The target is an Hpt domain protein from Rhodobacterales: MIDWTQVNTLRDEIGRESFDEIIEIFIEEVEQVIDRLRSDPDPETLGDDLHFLKGSALNLGFSEFSDQCQIGESASSKGAAADVDVEGILASYENSKALFMAELPEALNA

The starting binder is a nanobody (VHH) of 120 residues: EVQLVESGGGLVQAGGSLRLSCAASGFTGDPLGIDWYRQAPGKQRVVVASITKSGSTNYSNSVKGRFTISRDNAKNTVYLQMNSLKPEDTAVYYCAAFNIDYDGELLPYWGQGTQVTVSS

Here is the predicted structure of the unmutated complex.
Amino acid sequence: MIDWTQVNTLRDEIGRESFDEIIEIFIEEVEQVIDRLRSDPDPETLGDDLHFLKGSALNLGFSEFSDQCQIGESASSKGAAADVDVEGILASYENSKALFMAELPEALNA
Amino acid sequence: EVQLVESGGGLVQAGGSLRLSCAASGFTGDPLGIDWYRQAPGKQRVVVASITKSGSTNYSNSVKGRFTISRDNAKNTVYLQMNSLKPEDTAVYYCAAFNIDYDGELLPYWGQGTQVTVSS
């Protein structure tokens, strides 16, 4: 489920006409971090990447993905980065993005 | 410390031109986009022109063909060239920048605004 209250708050701050373009670029920046986790998760930087992804997820209303990032960040800060379920985190992201994109036109017009 | 400083506003006759500047400083990276907004008395603030990090531009229908947004990356400055000004363009014009902070949050930053008054 997407927290559309968060998304609409962001839309009000950005403005209706700029929102689509800014959000696309924002997602592209987030995807750079996601791609790093897909291809070469580094235990030395995983905690920082998950911290960044947690903040980005809150802006996009990806509440479950944000929670998964928080769990992984906490594990990384305790020296347990090798125990982080990166595949599960990535699956949560992909599901959230798909839902966000499918619902976005209807949510903006409501 | 992030700062956006608008300049170039003033009083101009209908049909005239003004060029607004938005000088940005204190960002740790390049903003995702820098936009010009305006707020007429008693109205909501609305976007009139936008320019993204990649250079893509967008305009509201009310200013398309009359206003041009541009960016000088060396000076971290965005310009709004306003031609064929009309009394309905009278507003406080704000620049806003959208940036991702190190916590991953997309945050807007606003300037103080510059008054544009177009007399008939």

The site is almost entirely helical. Target residues Leu10, Ile14, Ile22, Ile25, Phe26 and Phe52 offer nonpolar surface, while Ser18, Glu21, Glu29, His51, Ser56 and Asn59 offer polar partners. The nanobody meets it with all three CDR loops and part of its framework. Numbering is sequential along each chain and follows no antibody scheme. All structures and binding outcomes here are computed, and none comes from a measurement.

In the binder's CDR3, Ile100 rests against target Phe26, Glu29 and Phe52, while Leu106 touches target Leu10 and Phe26 and hydrogen-bonds through its backbone to Asn59. What does I100W/L106Y do?

Prediction: Computed binding goes down sharply from that of the starting design. The variant has no reliable bound pose. The aromatic rings may be too bulky, but neither change can be blamed alone.

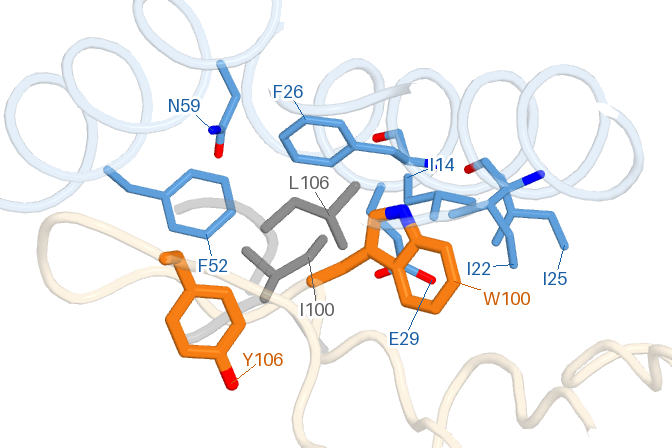
I100W/L106Y overlaid on the earlier pose near target Phe26, Glu29 and Phe52, with old side chains gray, new ones orange and target residues blue. Here and below, any dashes link polar atoms that lie close in one sampled model; some don't hold up in repeat predictions, and the text doesn't count them.

What if I100N alone puts a polar amide where the binder's isoleucine meets target Phe26, Glu29 and Phe52?

Prediction: The variant is expected to be a weaker binder. Its placement on the target is uncertain. Asparagine is close to isoleucine in size, so the likely cost is the loss of nonpolar contact with the phenylalanines.

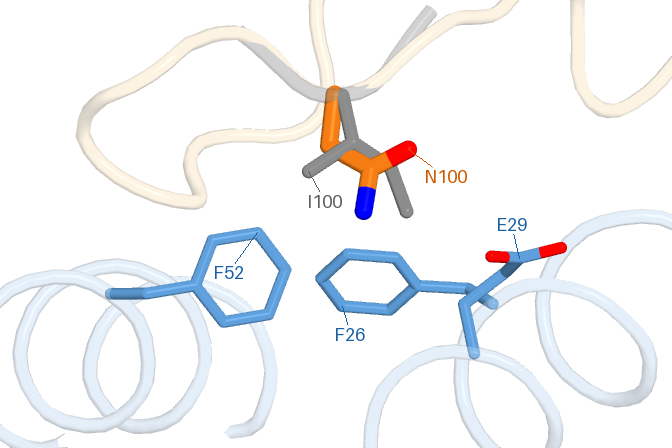
I100N beside target Phe26, Glu29 and Phe52.

Binder Ser56 in CDR2 hydrogen-bonds to target Glu21, and binder Asp103 in CDR3 to target His51. How does S56Y/D103Y fare?

Prediction: Predicted binding is greatly reduced, and no dependable complex emerges. Large rings may not fit where short polar side chains made hydrogen bonds, though the two effects cannot be separated.

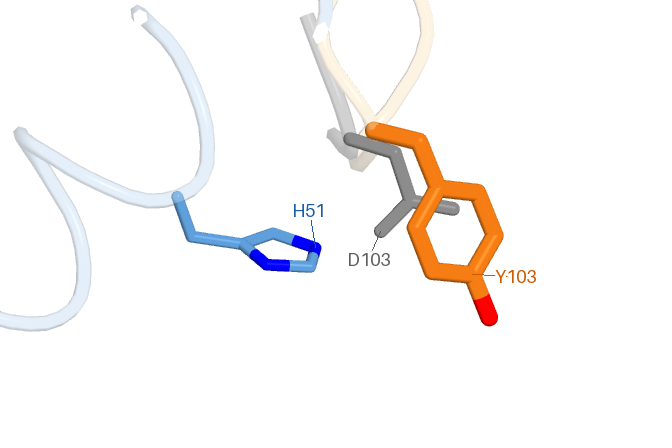
D103Y beside target His51.

Gly104 in CDR3 uses its backbone to hydrogen-bond with target Ser56, including that residue's backbone. The binder's own Ser56 bonds to target Glu21. What follows from S56Y/G104A?

Prediction: Computed binding falls steeply, leaving no trustworthy pose. Even a methyl group could disturb the close backbone approach that glycine allows, but the tyrosine could equally be responsible.

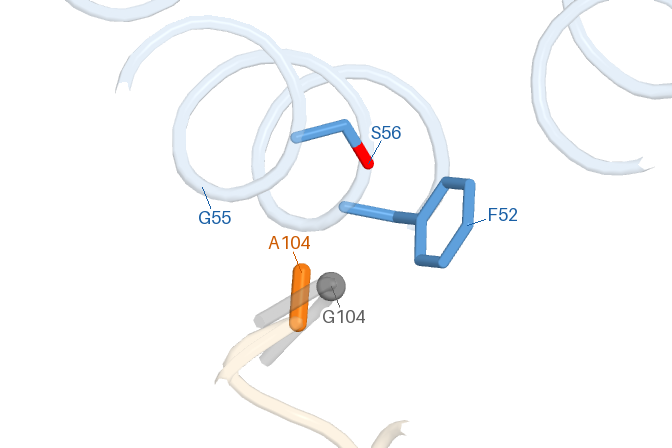
G104A beside target Phe52, Gly55 and Ser56.

Ser54 in CDR2 has no consistent contact with the target. What is the effect of S54Y?

Prediction: Computed binding goes up, and this variant becomes the best design so far. Tyr54 lies against target Ile25, which binder Lys53 now touches too. The ring probably covers nonpolar surface that serine could not reach.

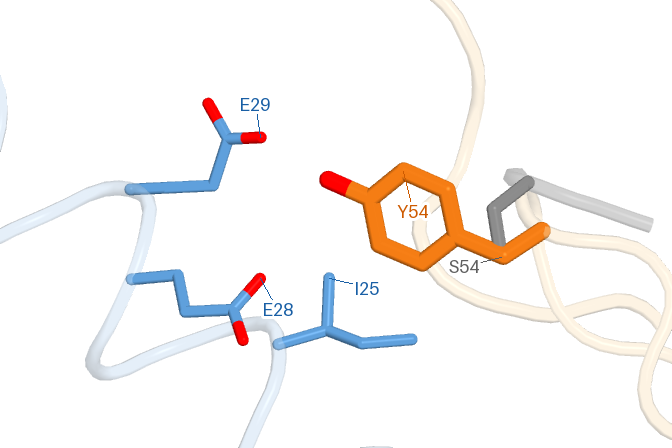
S54Y near target Ile25, Glu28 and Glu29.

With S54Y carried forward, what happens when L106Q replaces the CDR3 leucine that touches target Leu10 and Phe26 and makes a backbone bond to Asn59?

Prediction: A much weaker binder is expected than the best design so far. It cannot be placed with confidence. Glutamine has the same backbone, so the likely problem is a polar side chain on a hydrophobic patch.

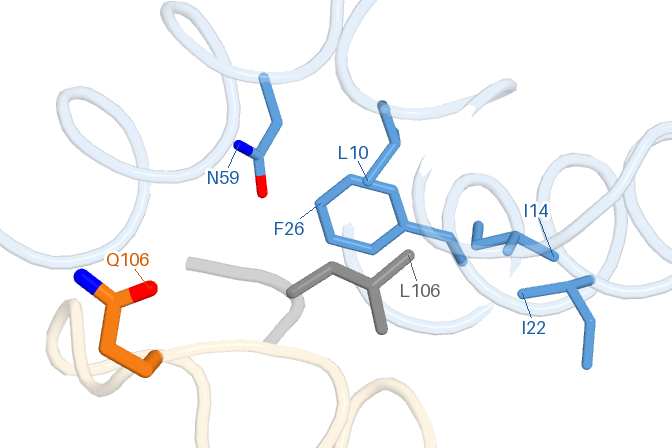
L106Q overlaid on the earlier pose near target Leu10, Phe26 and Asn59.

S56N/L106Y exchanges that same leucine for tyrosine and alters the CDR2 serine bonded to target Glu21. How does it compare?

Prediction: Predicted binding is reduced by a wide margin, with no settled pose. Both variants containing Tyr106 fare badly, which suggests a poor fit for the ring, although each carries a second change.

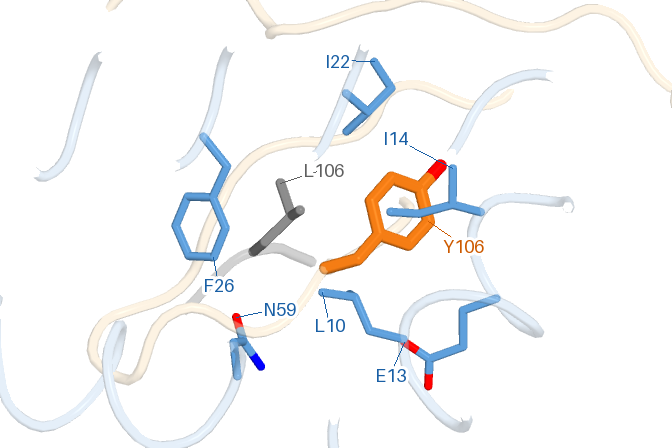
L106Y overlaid on the earlier pose near target Leu10, Ile14, Phe26 and Asn59.

Leu32 in CDR1 nestles against target Ile22, Ile25 and Phe26 in the best design so far. What does L32F do?

Prediction: Computed binding goes down. Phe32 keeps target Ile25 and Phe26 but trades Ile22 for Glu29. Binder Ile100 loses target Glu29, while binder Phe98 gains target Glu13. The ring seems to sit differently from leucine and may crowd Ile100.

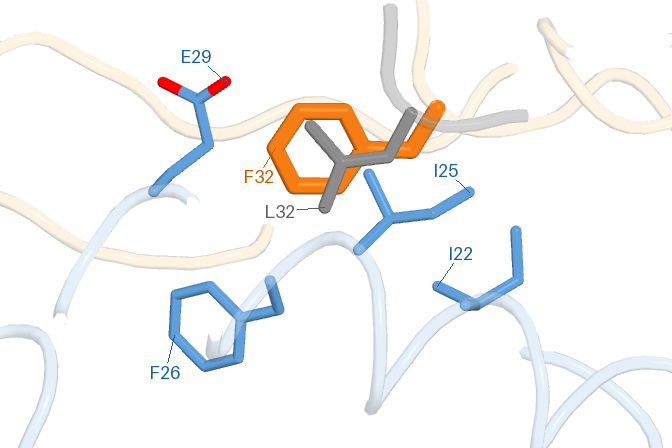
L32F among target Ile22, Ile25, Phe26 and Glu29.

And L32M, which offers a flexible, unbranched chain to the same target residues, Ile22, Ile25 and Phe26?

Prediction: This is expected to be a far weaker binder. Met32 touches target Ile25 and Phe26 but misses Ile22. Binder Lys53 also leaves target Ile25, and binder Leu106 loses its backbone bond to target Asn59. Leucine's shape appears to matter as well as its hydrophobicity.

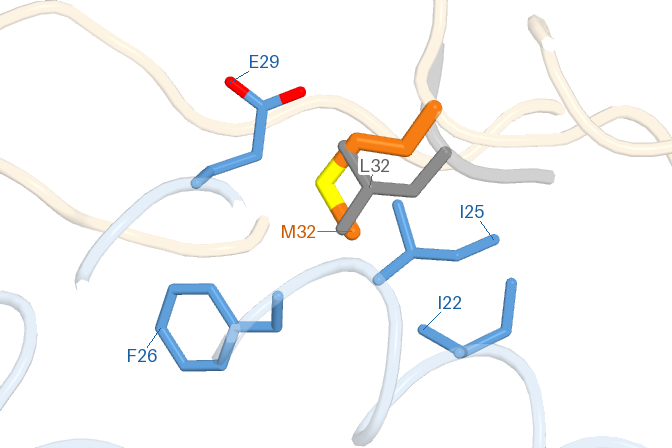
L32M among target Ile22, Ile25, Phe26 and Glu29.

Binder Leu32 and Ile100 both touch target Phe26, the former also meeting Ile22 and Ile25, the latter Glu29 and Phe52. What comes of L32Y/I100T?

Prediction: Computed binding drops a long way, and the bound arrangement is unresolved. Each change brings a hydroxyl and a different shape to a largely nonpolar surface, so either could be the cause.

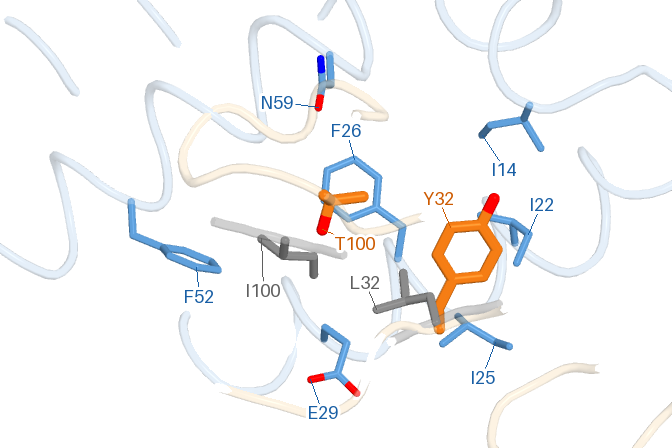
L32Y/I100T overlaid on the earlier pose near target Ile22, Ile25, Phe26 and Phe52.

In CDR2, Ser56 and Asn58 both hydrogen-bond to target Glu21. How does S56K/N58P turn out?

Prediction: Predicted binding is reduced. Lys56 forms a salt bridge with target Glu21, but Pro58 makes no lasting contact. The new charge pair may not repay the lost hydrogen bonds, or proline may strain the backbone.

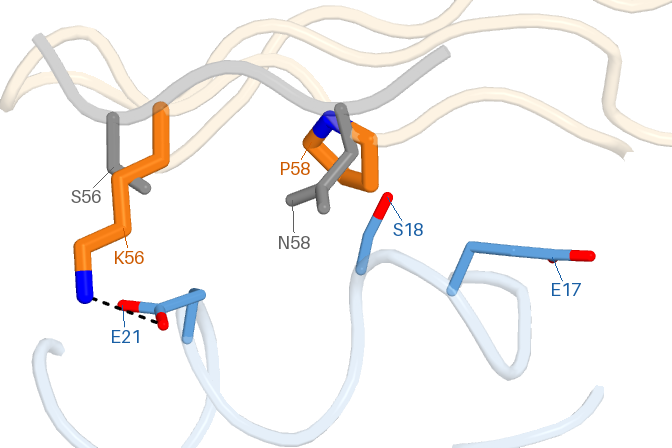
S56K/N58P near target Glu17, Ser18 and Glu21.

What about S56T, which adds a methyl group to the binder serine bonded to target Glu21?

Prediction: Predicted binding is essentially unchanged, and the change is not kept. Thr56 only grazes target Glu21, and binder Asp103 stops packing against target His51. New hydrogen bonds may compensate, running from binder Tyr37, Ser50 and Tyr54 to target Ser18, Glu21 and Glu29, respectively.

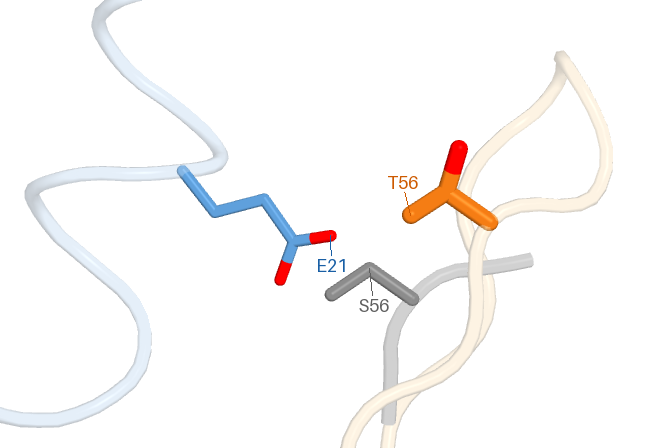
S56T beside target Glu21.

Pro108 in CDR3 just brushes target Glu13. What is the result of P108Y?

Prediction: Computed binding stays about level, so proline remains. Tyr108 leans on target Ile14, but binder Leu106 loses touch with target Leu10. One nonpolar contact seems to be exchanged for another.

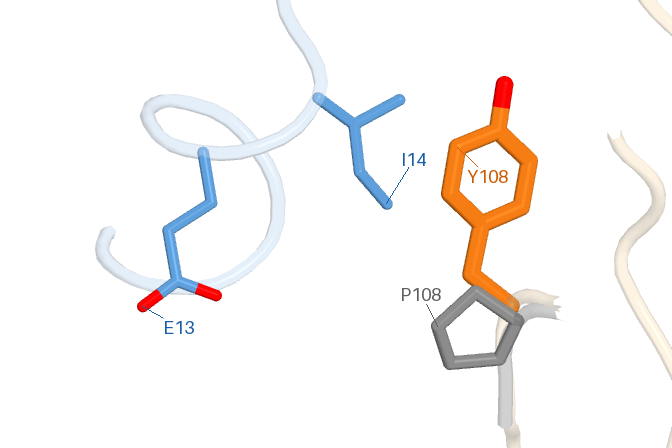
P108Y near target Glu13 and Ile14.

Thr52 in CDR2 sits against target Glu21 and Ile25, while Tyr102 in CDR3 lightly touches target His51 and Phe52. What does T52F/Y102R do?

Prediction: Predicted binding is greatly improved, making this the best design so far. The binder's new Phe52 presses against target Ser18, Glu21 and Ile22, and binder Tyr54 gains a hydrogen bond to target Glu29. Arg102 makes the same faint contacts as the tyrosine. Fuller packing by the new ring is a plausible reason, but neither change is tested alone.

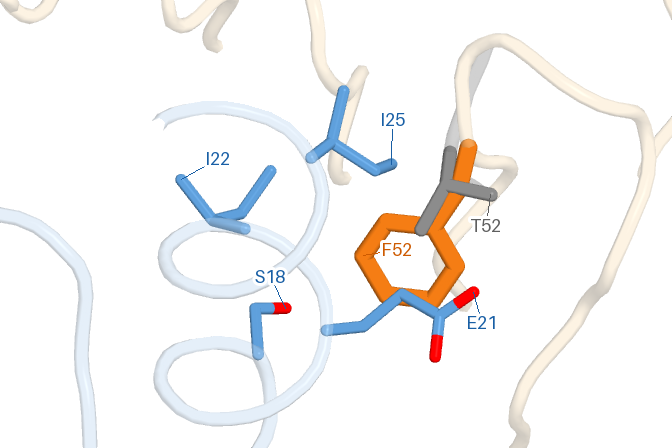
T52F against target Ser18, Glu21, Ile22 and Ile25.

The design now carries T52F/S54Y/Y102R. Its Phe98 in CDR3 covers target Ile14 and Ile22. What happens with F98R?

Prediction: A weaker binder is expected. Arg98 keeps target Ile14 and hydrogen-bonds to the backbone of Glu13, but gives up Ile22. Binder Gly104 gains a backbone bond to target Asn59, while binder Asp35, Tyr37 and Leu106 lose their bonds to target Ser18, Ile14 and Asn59, respectively. A charged group probably suits this nonpolar spot poorly and unsettles its surroundings.

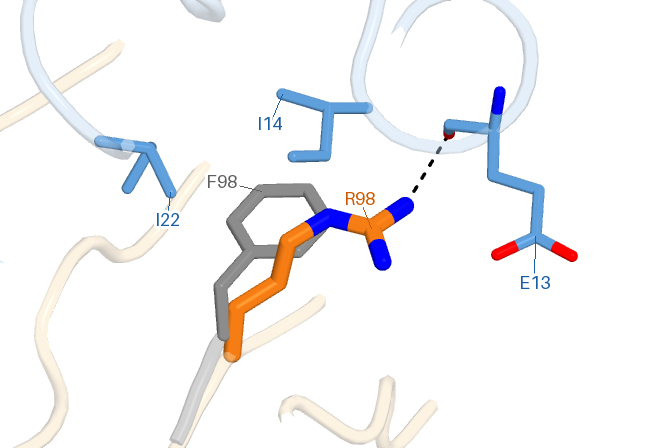
F98R near target Glu13, Ile14 and Ile22.

Binder Leu32 still contacts target Ile22, Ile25 and Phe26, while Asn58 in CDR2 now only skims target Glu17. How does L32Y/N58Y fare?

Prediction: Computed binding goes down heavily, with no credible pose to inspect. A misfit of Tyr32 would agree with the result for phenylalanine there, though Tyr58 may contribute.

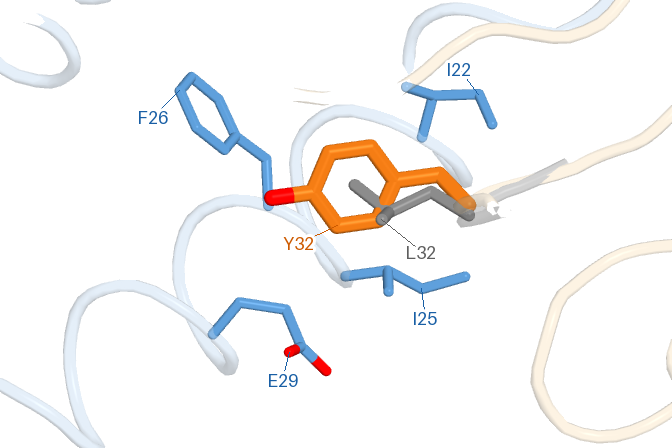
L32Y overlaid on the earlier pose near target Ile22, Ile25 and Phe26.

Glu105 in CDR3 has only marginal contact with target Gly55 and Asn59. What is the effect of E105H?

Prediction: There is little difference in computed binding, and glutamate stays. His105 settles against target Gly55, and binder Leu106 picks up target Ile22. The contacts do not explain why these gains bring no benefit.

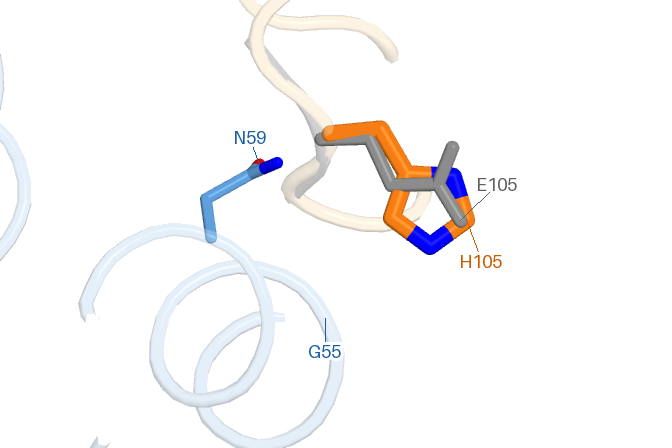
E105H beside target Gly55 and Asn59.

In CDR1, Leu32 lies on target Ile22, Ile25 and Phe26, and Asp35 hydrogen-bonds to target Ser18. What follows from L32I/D35E?

Prediction: Predicted binding is reduced. Both new residues keep the old partners, but binder Ser50 and Phe52 lose their contacts with target Ser18, and binder Lys53 shifts its packing from target Ile25 to Glu29. Altered branching or the longer acid may nudge CDR2 out of place.

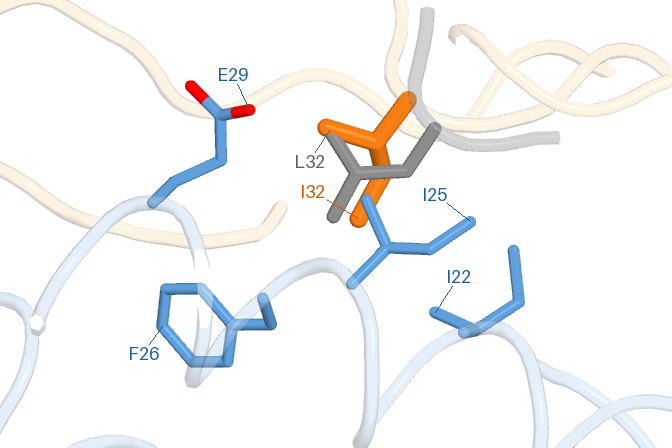
L32I among target Ile22, Ile25, Phe26 and Glu29.

The best design overall carries T52F/S54Y/Y102R and is expected to be a much stronger binder than the start, with a confidently modelled interface: EVQLVESGGGLVQAGGSLRLSCAASGFTGDPLGIDWYRQAPGKQRVVVASIFKYGSTNYSNSVKGRFTISRDNAKNTVYLQMNSLKPEDTAVYYCAAFNIDRDGELLPYWGQGTQVTVSS

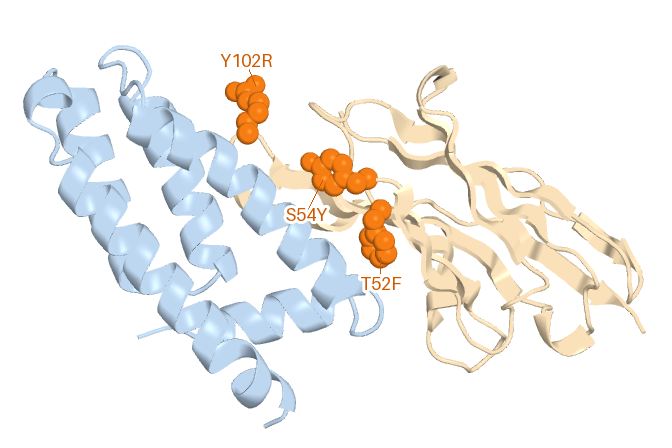
The final complex, with the target pale blue, the binder pale orange and the side chains changed by T52F/S54Y/Y102R as orange spheres.

Against this target, the predictions favor a closely fitted hydrophobic core: binder Leu32 on target Ile22, Ile25 and Phe26, binder Phe98 on target Ile14 and Ile22, binder Ile100 on target Phe26 and Phe52, and binder Leu106 on target Leu10 and Phe26. They also favor aromatic side chains in CDR2, with Tyr54 reaching target Ile25 and Glu29, and binder Phe52 covering target Ser18, Glu21 and Ile22, although that phenylalanine is assessed only together with Arg102.

Around this core, the favored design keeps short polar side chains at binder Asp35, Ser50, Ser56 and Asp103, a hydrogen bond from Tyr37 to the backbone of target Ile14, Lys53 paired with target Glu29, and Gly104 close against target Ser56. Threonine at binder position 56, histidine at 105 and tyrosine at 108 are tolerated without predicted gain. The predictions argue against polar or charged replacements at binder positions 98, 100 and 106, against reshaping Leu32, and, less certainly because the changes come in pairs, against large rings at 56, 100, 103 and 106.